Target: a bacterial DNA repair protein, possibly one domain of it.
Target sequence: MQQLSFLPGEMTPGERSLILRALQTLDRHLHEPGVAFTSTRAAREWLILNMAGLEREEFRVLYLNNQNQLIAGETLFTGTINRTEVHPREVIKRALYHNAAAVVLAHNHPSGEVTPSKADRLITERLVQALGLVDIRVPDHLIVGGNQVFSFAEHGLL
Starting minibinder, the first baseline: NPDAPVTDEEVEIVIEAKSLKARILREPPGSRVARAALDRLTELVERTGSPRAARLLRAVEAAQ

Backbone model:
């Protein structure tokens, strides 16, 4: 089970309880029949709650079935994204293990800025090419910063 | 074992199987090229025992 992270700073027990209940509600909604992960505001809110508070960059892969429903998520590495730390063949192995039809890429910028870096764009291109070899779609790459989510797909970058 | 890690070898098998499937489906059914590609995919499945390649072979056979 993925551990919940919050923005830097202290949170009261009441505030933490509210966020955990919100995540449980979103998680139930995202797993309802007919709900696609990539097409709902709930998925973006889920990502914000899970990732906006991380102190370091994390690169995560969210595995989807043929109906774009979330079936698993994994953190592949922590730290500043660069090409030597994200290995496309290992992403393929994990996607095949999960029997994924598609993957959504997600990472956070602790600064709160969501504009993709050159490294973000390059690794996205490499992963699309690699996963294409095994017919696994990459419908989006989402960057979380503060209460914002940047979508590569919405900006024509996918 | 369904929980076993996917190996580099299995990645290569799946890449080849997907390429063969694409060739079969692009060509007219029963053509020499499609039949040759189907024979190669069948041999790949028999030689490797890959469950993922076997599923791809079944999908192609159902489409023919």
């Amino acid at each position: 089970m993925q551990q919940l992270s919050f923005l830097p700073g202290e949170m009261t027990p009441g505030e933490r309880s509210l966020i955990l209940r919100a995540l449980q509600t979103l998680d139930r909604h995202l797993h309802e029949p007919g709900v696609a992960f990539t097409s709902t505001r709930a998925a973006r809110e889920w990502l914000i709650l899970n990732m906006a508070g991380l102190e370091r960059e994390e690169f995560r892969v969210l595995y989807l079935n043929n109906q774009n429903q979330l079936i698993a998520g994994e953190t592949l590495f922590t730290g500043t994204i660069n090409r030597t730390e994200v290995h496309p063949r290992e992403v393929i192995k994990r996607a095949l293990y999960h029997n994924a039809a598609a993957v959504v890429l997600a990472h956070n910028h602790p600064s709160g800025e969501v504009t993709p870096s050159k490294a973000d764009r390059l690794i996205t291109e490499r992963l699309v090419q690699a996963l294409g070899l095994v017919d696994i779609r990459v419908p989006d790459h989402l960057i979380v910063g503060g209460n914002q989510v940047f979508s590569f797909a919405e900006h024509g970058l996918l | 074992n369904p929980d076993a890690p996917v190996t580099d070898e299995e990645v290569e098998i799946v890449i080849e199987a997907k390429s063969l499937k694409a060739r079969i489906l692009r060509e007219p059914p029963g053509s020499r090229v499609a039949r040759a590609a189907l024979d190669r995919l069948t041999e790949l499945v028999e030689r490797t025992g890959s469950p993922r390649a076997a599923r791809l072979l079944r999908a192609v056979e159902a489409a023919q």
Structures and binding outcomes on this page are all computed; no measured affinity stands behind any of them.

The T7S/V14M mutant sends predicted binding to the target sharply downward. In the baseline, V14 sits on the binder's first helix and rests against L96 and V134 of the target, while T7, in the loop before that helix, makes only marginal contact with the target's K93. With both edits in, the model no longer settles on a placement for the binder, so there are no new contacts to compare. Methionine is longer than valine and may not fit the same greasy spot, but the two edits are not separated here. The baseline stays as it is.

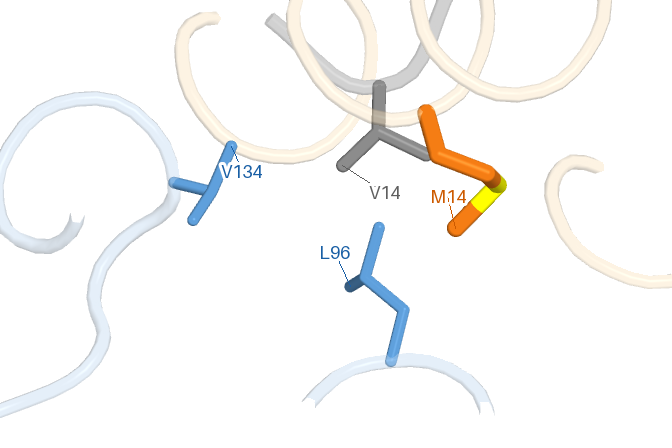
Close-up of V14M, with the old side chain in gray, the new one in orange, and target residues L96 and V134 in blue. Each close-up shows one of several predicted models, with close polar atoms joined by dashes; the discussion ignores those that don't recur across predictions.

As far as predicted binding to the target goes, E61R is neutral. E61 is on the binder's third helix and has no lasting contact with the target, and R61 has none either. The edit reverses a charge, yet it does so away from the interface, which probably explains why so little changes. The baseline is kept without it.

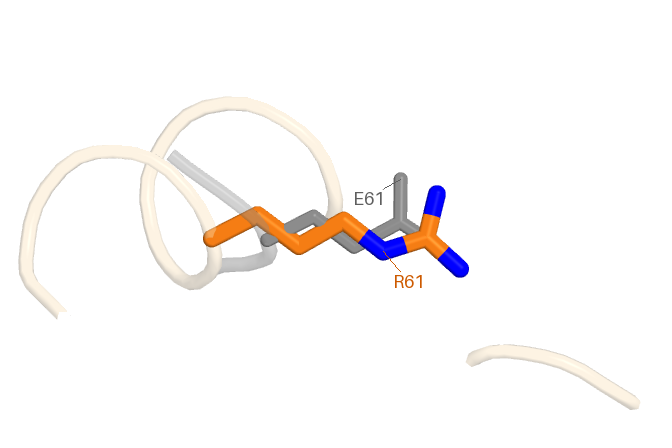
Close-up of E61R, where no target residue is close enough to be drawn.

Should I13T/K18L be adopted, the target is expected to be held far more weakly. K18, on the first helix, lies against V134 and D135 of the target and forms a salt bridge with D135. I13 is on the same helix but has no steady contact with the target. The mutant loses its well-defined pose. Leucine can still offer grease to V134, but it has nothing polar for D135, a likely part of the problem; what I13T contributes is unknown. The baseline is unchanged.

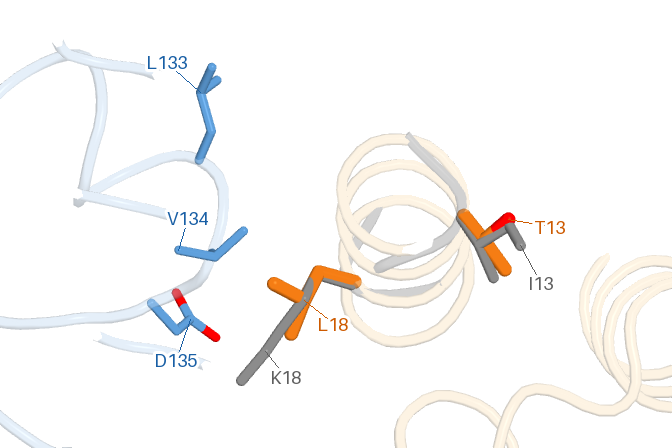
Close-up of K18L and I13T laid onto the baseline's pose, with target residues L133, V134 and D135.

When D8E is introduced, the modelled complex with the target is much weaker. D8, at the start of the first helix, pairs with the target's K93 in a salt bridge, although it also sits near E90, which carries the same negative charge. E8 keeps the charge but not the pose: the model cannot place this mutant with confidence. Since the charge is the same and this edit is alone, the extra length of glutamate is the likely culprit. D8 remains in the baseline.

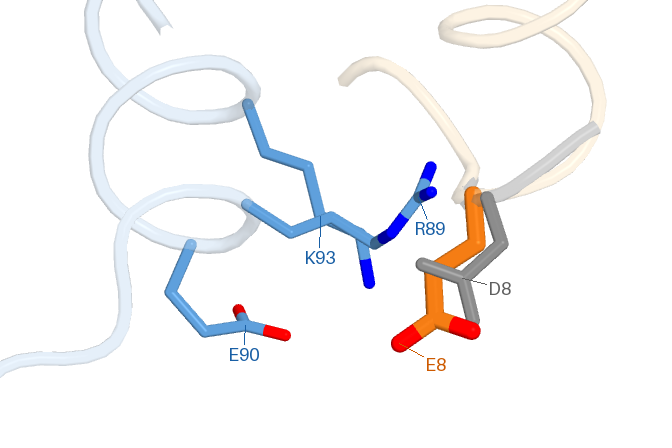
Close-up of D8E laid onto the baseline's pose, with target residues R89, E90 and K93.

The E12Y mutant takes predicted binding to the target steeply downward. E12, one of the first helix's acids, forms a salt bridge with R89 of the target. Tyrosine is bulky and carries no negative charge, so that salt bridge cannot form, and the predicted placement becomes unreliable. As a single edit, this points to the acid at position 12 as something the baseline depends on. E12 stays.

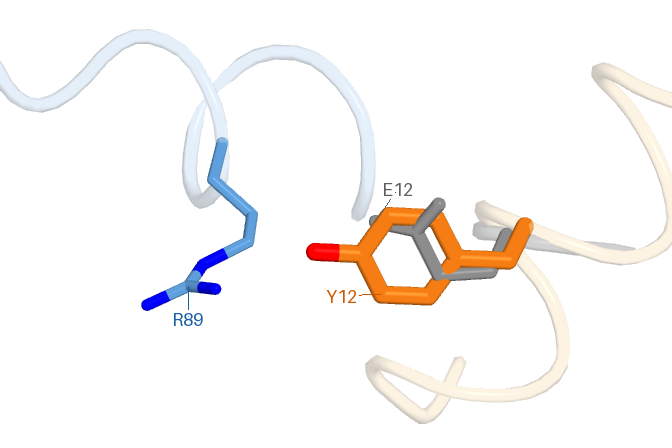
Close-up of E12Y, with target residue R89.

As far as predicted binding to the target goes, V14W/R52M is severely detrimental. V14 covers L96 and V134 of the target. R52, on the binder's third helix, also lies against L96 and uses its side chain to hydrogen-bond to that residue's backbone. Neither set of contacts can be relied on in the mutant, whose pose is uncertain. Tryptophan is far larger than valine, and methionine cannot hydrogen-bond as arginine does; either could do the damage, and this pairing does not say which. The baseline carries on unaltered.

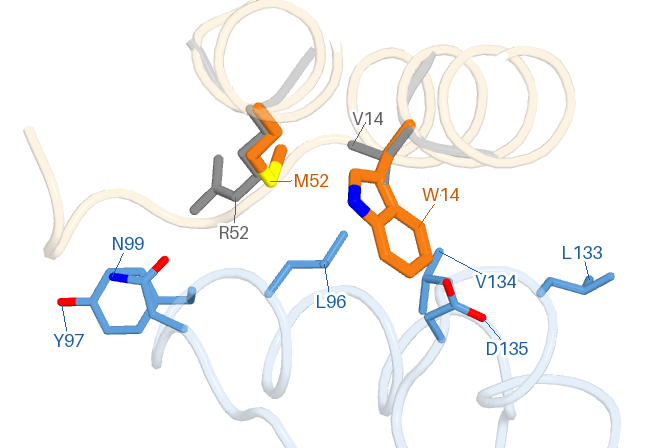
Close-up of V14W and R52M laid onto the baseline's pose, with target residues L96, Y97, N99, L133, V134 and D135.

Should T7V/I15V/K18P be adopted, the target is expected to be held far more weakly. I15, on the first helix, rests against L133 of the target, K18 holds D135 by charge and also touches V134, and T7 only grazes K93. The mutant has no dependable pose. Proline is the most suspicious of the three edits, because it tends to disrupt a helix and also removes the lysine's charge, but the trial does not isolate it. None of the edits enters the baseline.

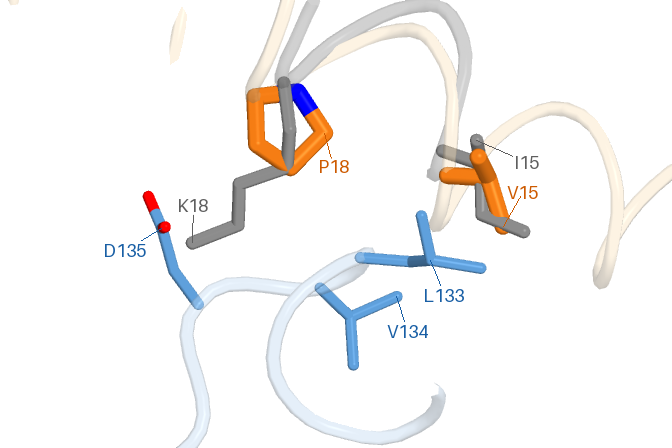
Close-up of I15V and K18P laid onto the baseline's pose, with target residues L133, V134 and D135.

When V6R/R52K is introduced, the modelled complex with the target is much weaker. V6, in the loop leading into the first helix, nestles against the target's K93, L96 and Y97, and R52 holds L96 from the third helix. The model finds no trustworthy arrangement for the mutant. An arginine at position 6 would bring positive charge towards K93, which is also positive, so repulsion is a plausible cause. R52K keeps its charge, and its share of the loss cannot be told. The baseline keeps V6 and R52.

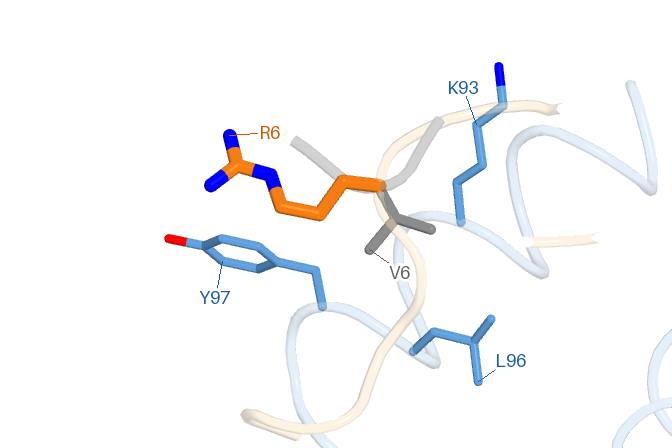
Close-up of V6R laid onto the baseline's pose, with target residues K93, L96 and Y97.

The N1S/E12D mutant moves predicted binding to the target upward. At position 12 the acid becomes shorter but keeps its salt bridge with the target's R89. Around it, D8 gains a salt bridge to R89 as well as a hydrogen bond to it from D8's own backbone, and V11 now also lies against R89. N1, in the loop at the start of the chain, has no steady target contact before or after the edit. The shorter acid may let the helix settle closer to R89, though the two edits are not tested apart. Both join the baseline, which now has S1 and D12.

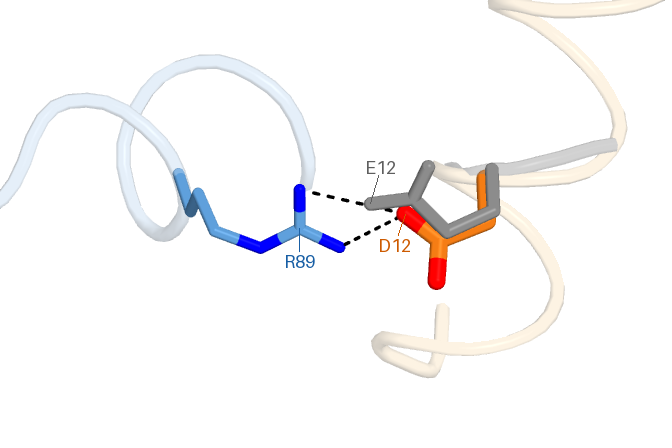
Close-up of E12D, with target residue R89.

As far as predicted binding to the target goes, D3E/I15Q is severely detrimental. D3, in the N-terminal loop, only brushes the target's Y97, whereas I15 rests against L133. The pose is lost with both edits in place. Glutamine puts a polar group where the isoleucine offered a greasy surface to L133, which is a reasonable explanation, but D3E is present too and cannot be cleared. The baseline stays put.

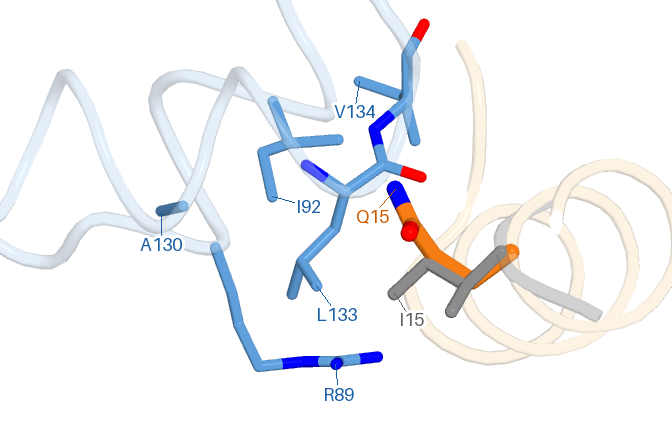
Close-up of I15Q laid onto the baseline's pose, with target residues R89, I92, A130, L133 and V134.

Should D12E/I15S/K18L be adopted, the target is expected to be held far more weakly. D12 has its salt bridge with the target's R89, I15 its contact with L133, and K18 its salt bridge with D135. The edits touch all three, and no confident placement survives. Serine is small and polar, so it likely gives L133 little to rest against, and leucine cannot pair with D135. Which edit matters most is not resolved, and that includes the return to glutamate at position 12. The baseline is unchanged.

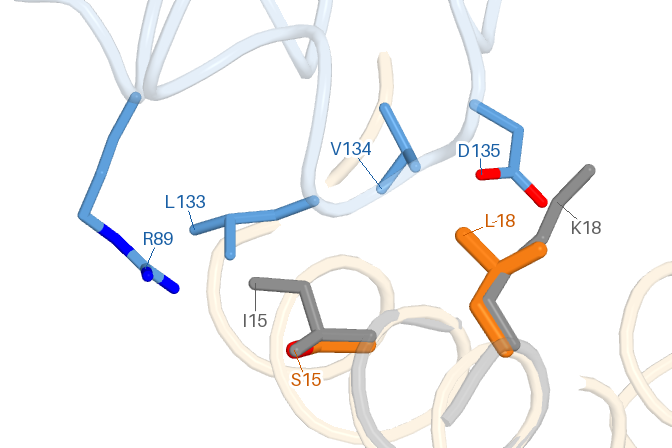
Close-up of K18L and I15S laid onto the baseline's pose, with target residues R89, L133, V134 and D135.

When L56V is introduced, the modelled complex with the target is tighter. Position 56 is on the third helix, and neither the leucine nor the valine has a steady contact with the target. The contacts therefore do not explain the gain. An indirect effect through the binder's own packing is possible, but nothing here shows it. V56 joins the baseline.

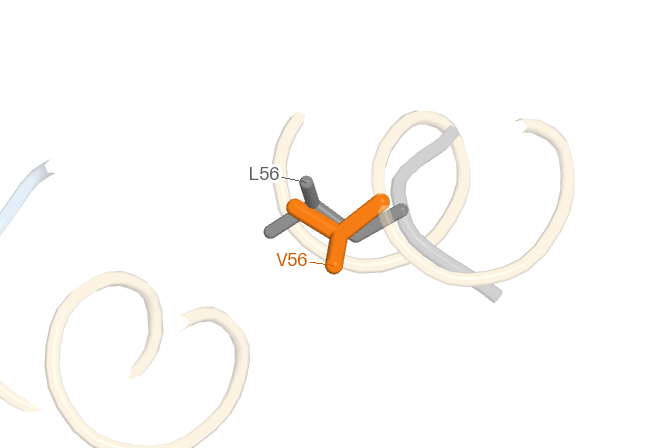
Close-up of L56V, where no target residue is close enough to be drawn.

The I15F mutant sends predicted binding to the target sharply downward. I15 lies against the target's L133, and phenylalanine, though just as greasy, is larger and aromatic. The model no longer holds the binder in a definite position. With only one edit made, the likely reading is that this spot has a limit on size or shape as well as a liking for grease. I15 stays in the baseline.

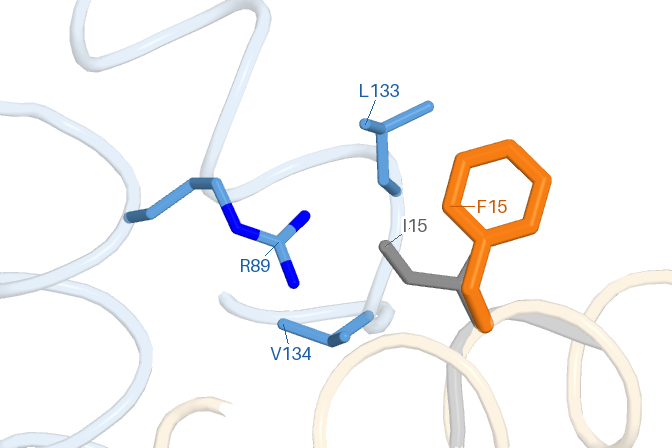
Close-up of I15F laid onto the baseline's pose, with target residues R89, L133 and V134.

As far as predicted binding to the target goes, D3I/R52M is severely detrimental. This mutant does keep a readable set of contacts. I3 lies against the target's Y97, which D3 only brushed, and M52 still covers L96. What disappears is the hydrogen bond from R52's side chain to the backbone of L96. Methionine cannot replace it, and that loss may outweigh the extra contact at Y97, although D3I also removes a charge and is not tested alone. The baseline keeps D3 and R52.

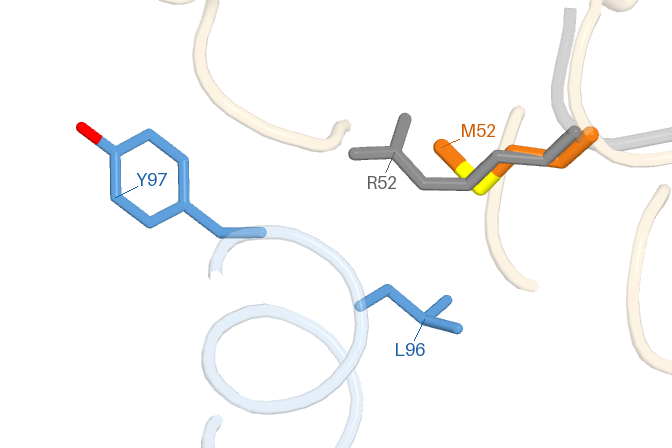
Close-up of R52M, with target residues L96 and Y97.

Should P2I/R52F be adopted, the target is expected to be held far more weakly. P2, near the start of the chain, touches the target's Y97 only lightly, while R52 both covers L96 and hydrogen-bonds to its backbone. The mutant's pose is not dependable. Phenylalanine is greasy enough for L96 but cannot supply the side-chain hydrogen bond, a probable factor alongside whatever P2I does. The baseline remains as before.

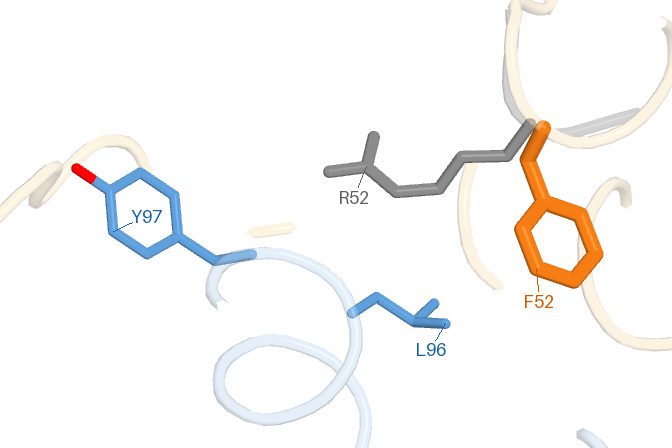
Close-up of R52F laid onto the baseline's pose, with target residues L96 and Y97.

When D8S/V11I is introduced, the modelled complex with the target is much weaker. D8 has salt bridges with the target's R89 and K93, and V11 lies against R89, I92 and K93. Neither residue's contacts can be trusted in the mutant, which has no settled pose. Serine has no charge to hold R89 and K93, so D8S is a likely contributor; V11I only adds a little bulk, and its effect is not separated. Neither edit is carried forward.

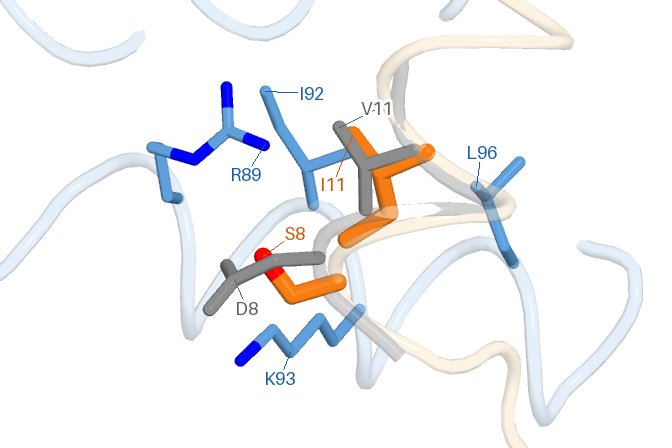
Close-up of V11I and D8S laid onto the baseline's pose, with target residues R89, I92, K93 and L96.

The K18Y/A37G/E46R mutant takes predicted binding to the target upward. Y18 gives up the lysine's salt bridge with the target's D135 but still lies against both V134 and D135. Positions 37 and 46, on the second helix, have no steady target contact before or after. Tyrosine offers a broad aromatic face together with a polar hydroxyl, which may suit a greasy residue beside an acid, though the three edits are not tested apart. All three join the baseline.

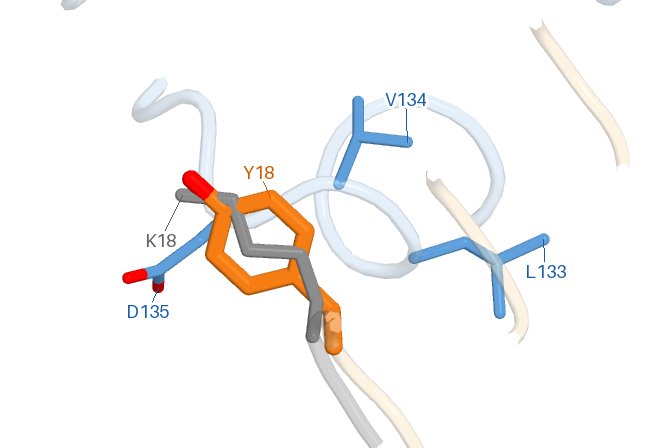
Close-up of K18Y, with target residues L133, V134 and D135.

That baseline is the best design overall, and its predicted binding is far stronger than the starting design's. It carries N1S, E12D, K18Y, A37G, E46R and L56V.
Final sequence: SPDAPVTDEEVDIVIEAYSLKARILREPPGSRVARAGLDRLTELVRRTGSPRAARVLRAVEAAQ

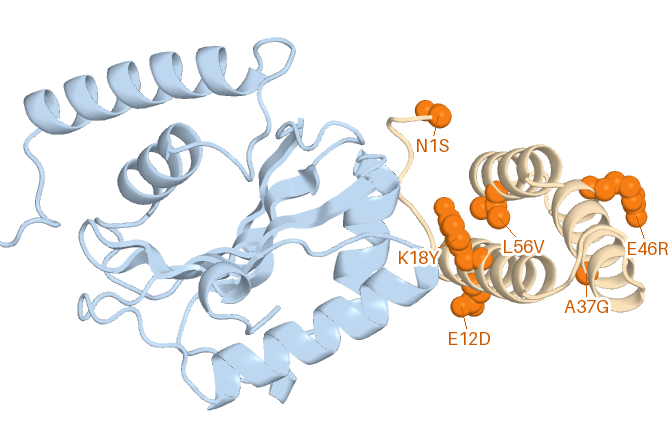
The whole final complex, with the target in pale blue, the binder in pale orange, and the side chains that differ from the start as orange spheres.

The predictions favor a binder whose first helix carries most of the interface, with acids at one end and grease further along. Positions 8 and 12 want short acids facing the target's R89 and K93. D8E and E12Y each fail alone, while E12D improves matters alongside N1S. Between them, V11 lies against R89, I92 and K93; its one replacement, isoleucine, fails together with D8S, so keeping valine is only the cautious choice.

Position 15 wants isoleucine against L133. Phenylalanine fails alone, and valine, glutamine and serine fail in company. Position 14 favors a compact greasy residue against L96 and V134, since methionine and tryptophan both fail, each with another edit present. V6 suits K93, L96 and Y97, and a positive charge there looks unwise, though V6R is never tried alone.

Position 18 seems to want bulk with a polar group for V134 and D135. Tyrosine does best, lysine serves, and leucine and proline fail, all the replacements being tested in company. In the final model, K21 forms a salt bridge with D135, and R55 hydrogen-bonds to N99. On the third helix, R52 is best left alone: lysine, methionine and phenylalanine all come with large predicted losses, always beside another edit, and only arginine is seen to hydrogen-bond to L96's backbone.

Away from the interface, edits can be neutral, like E61R, or helpful, like L56V, and the contacts do not say why.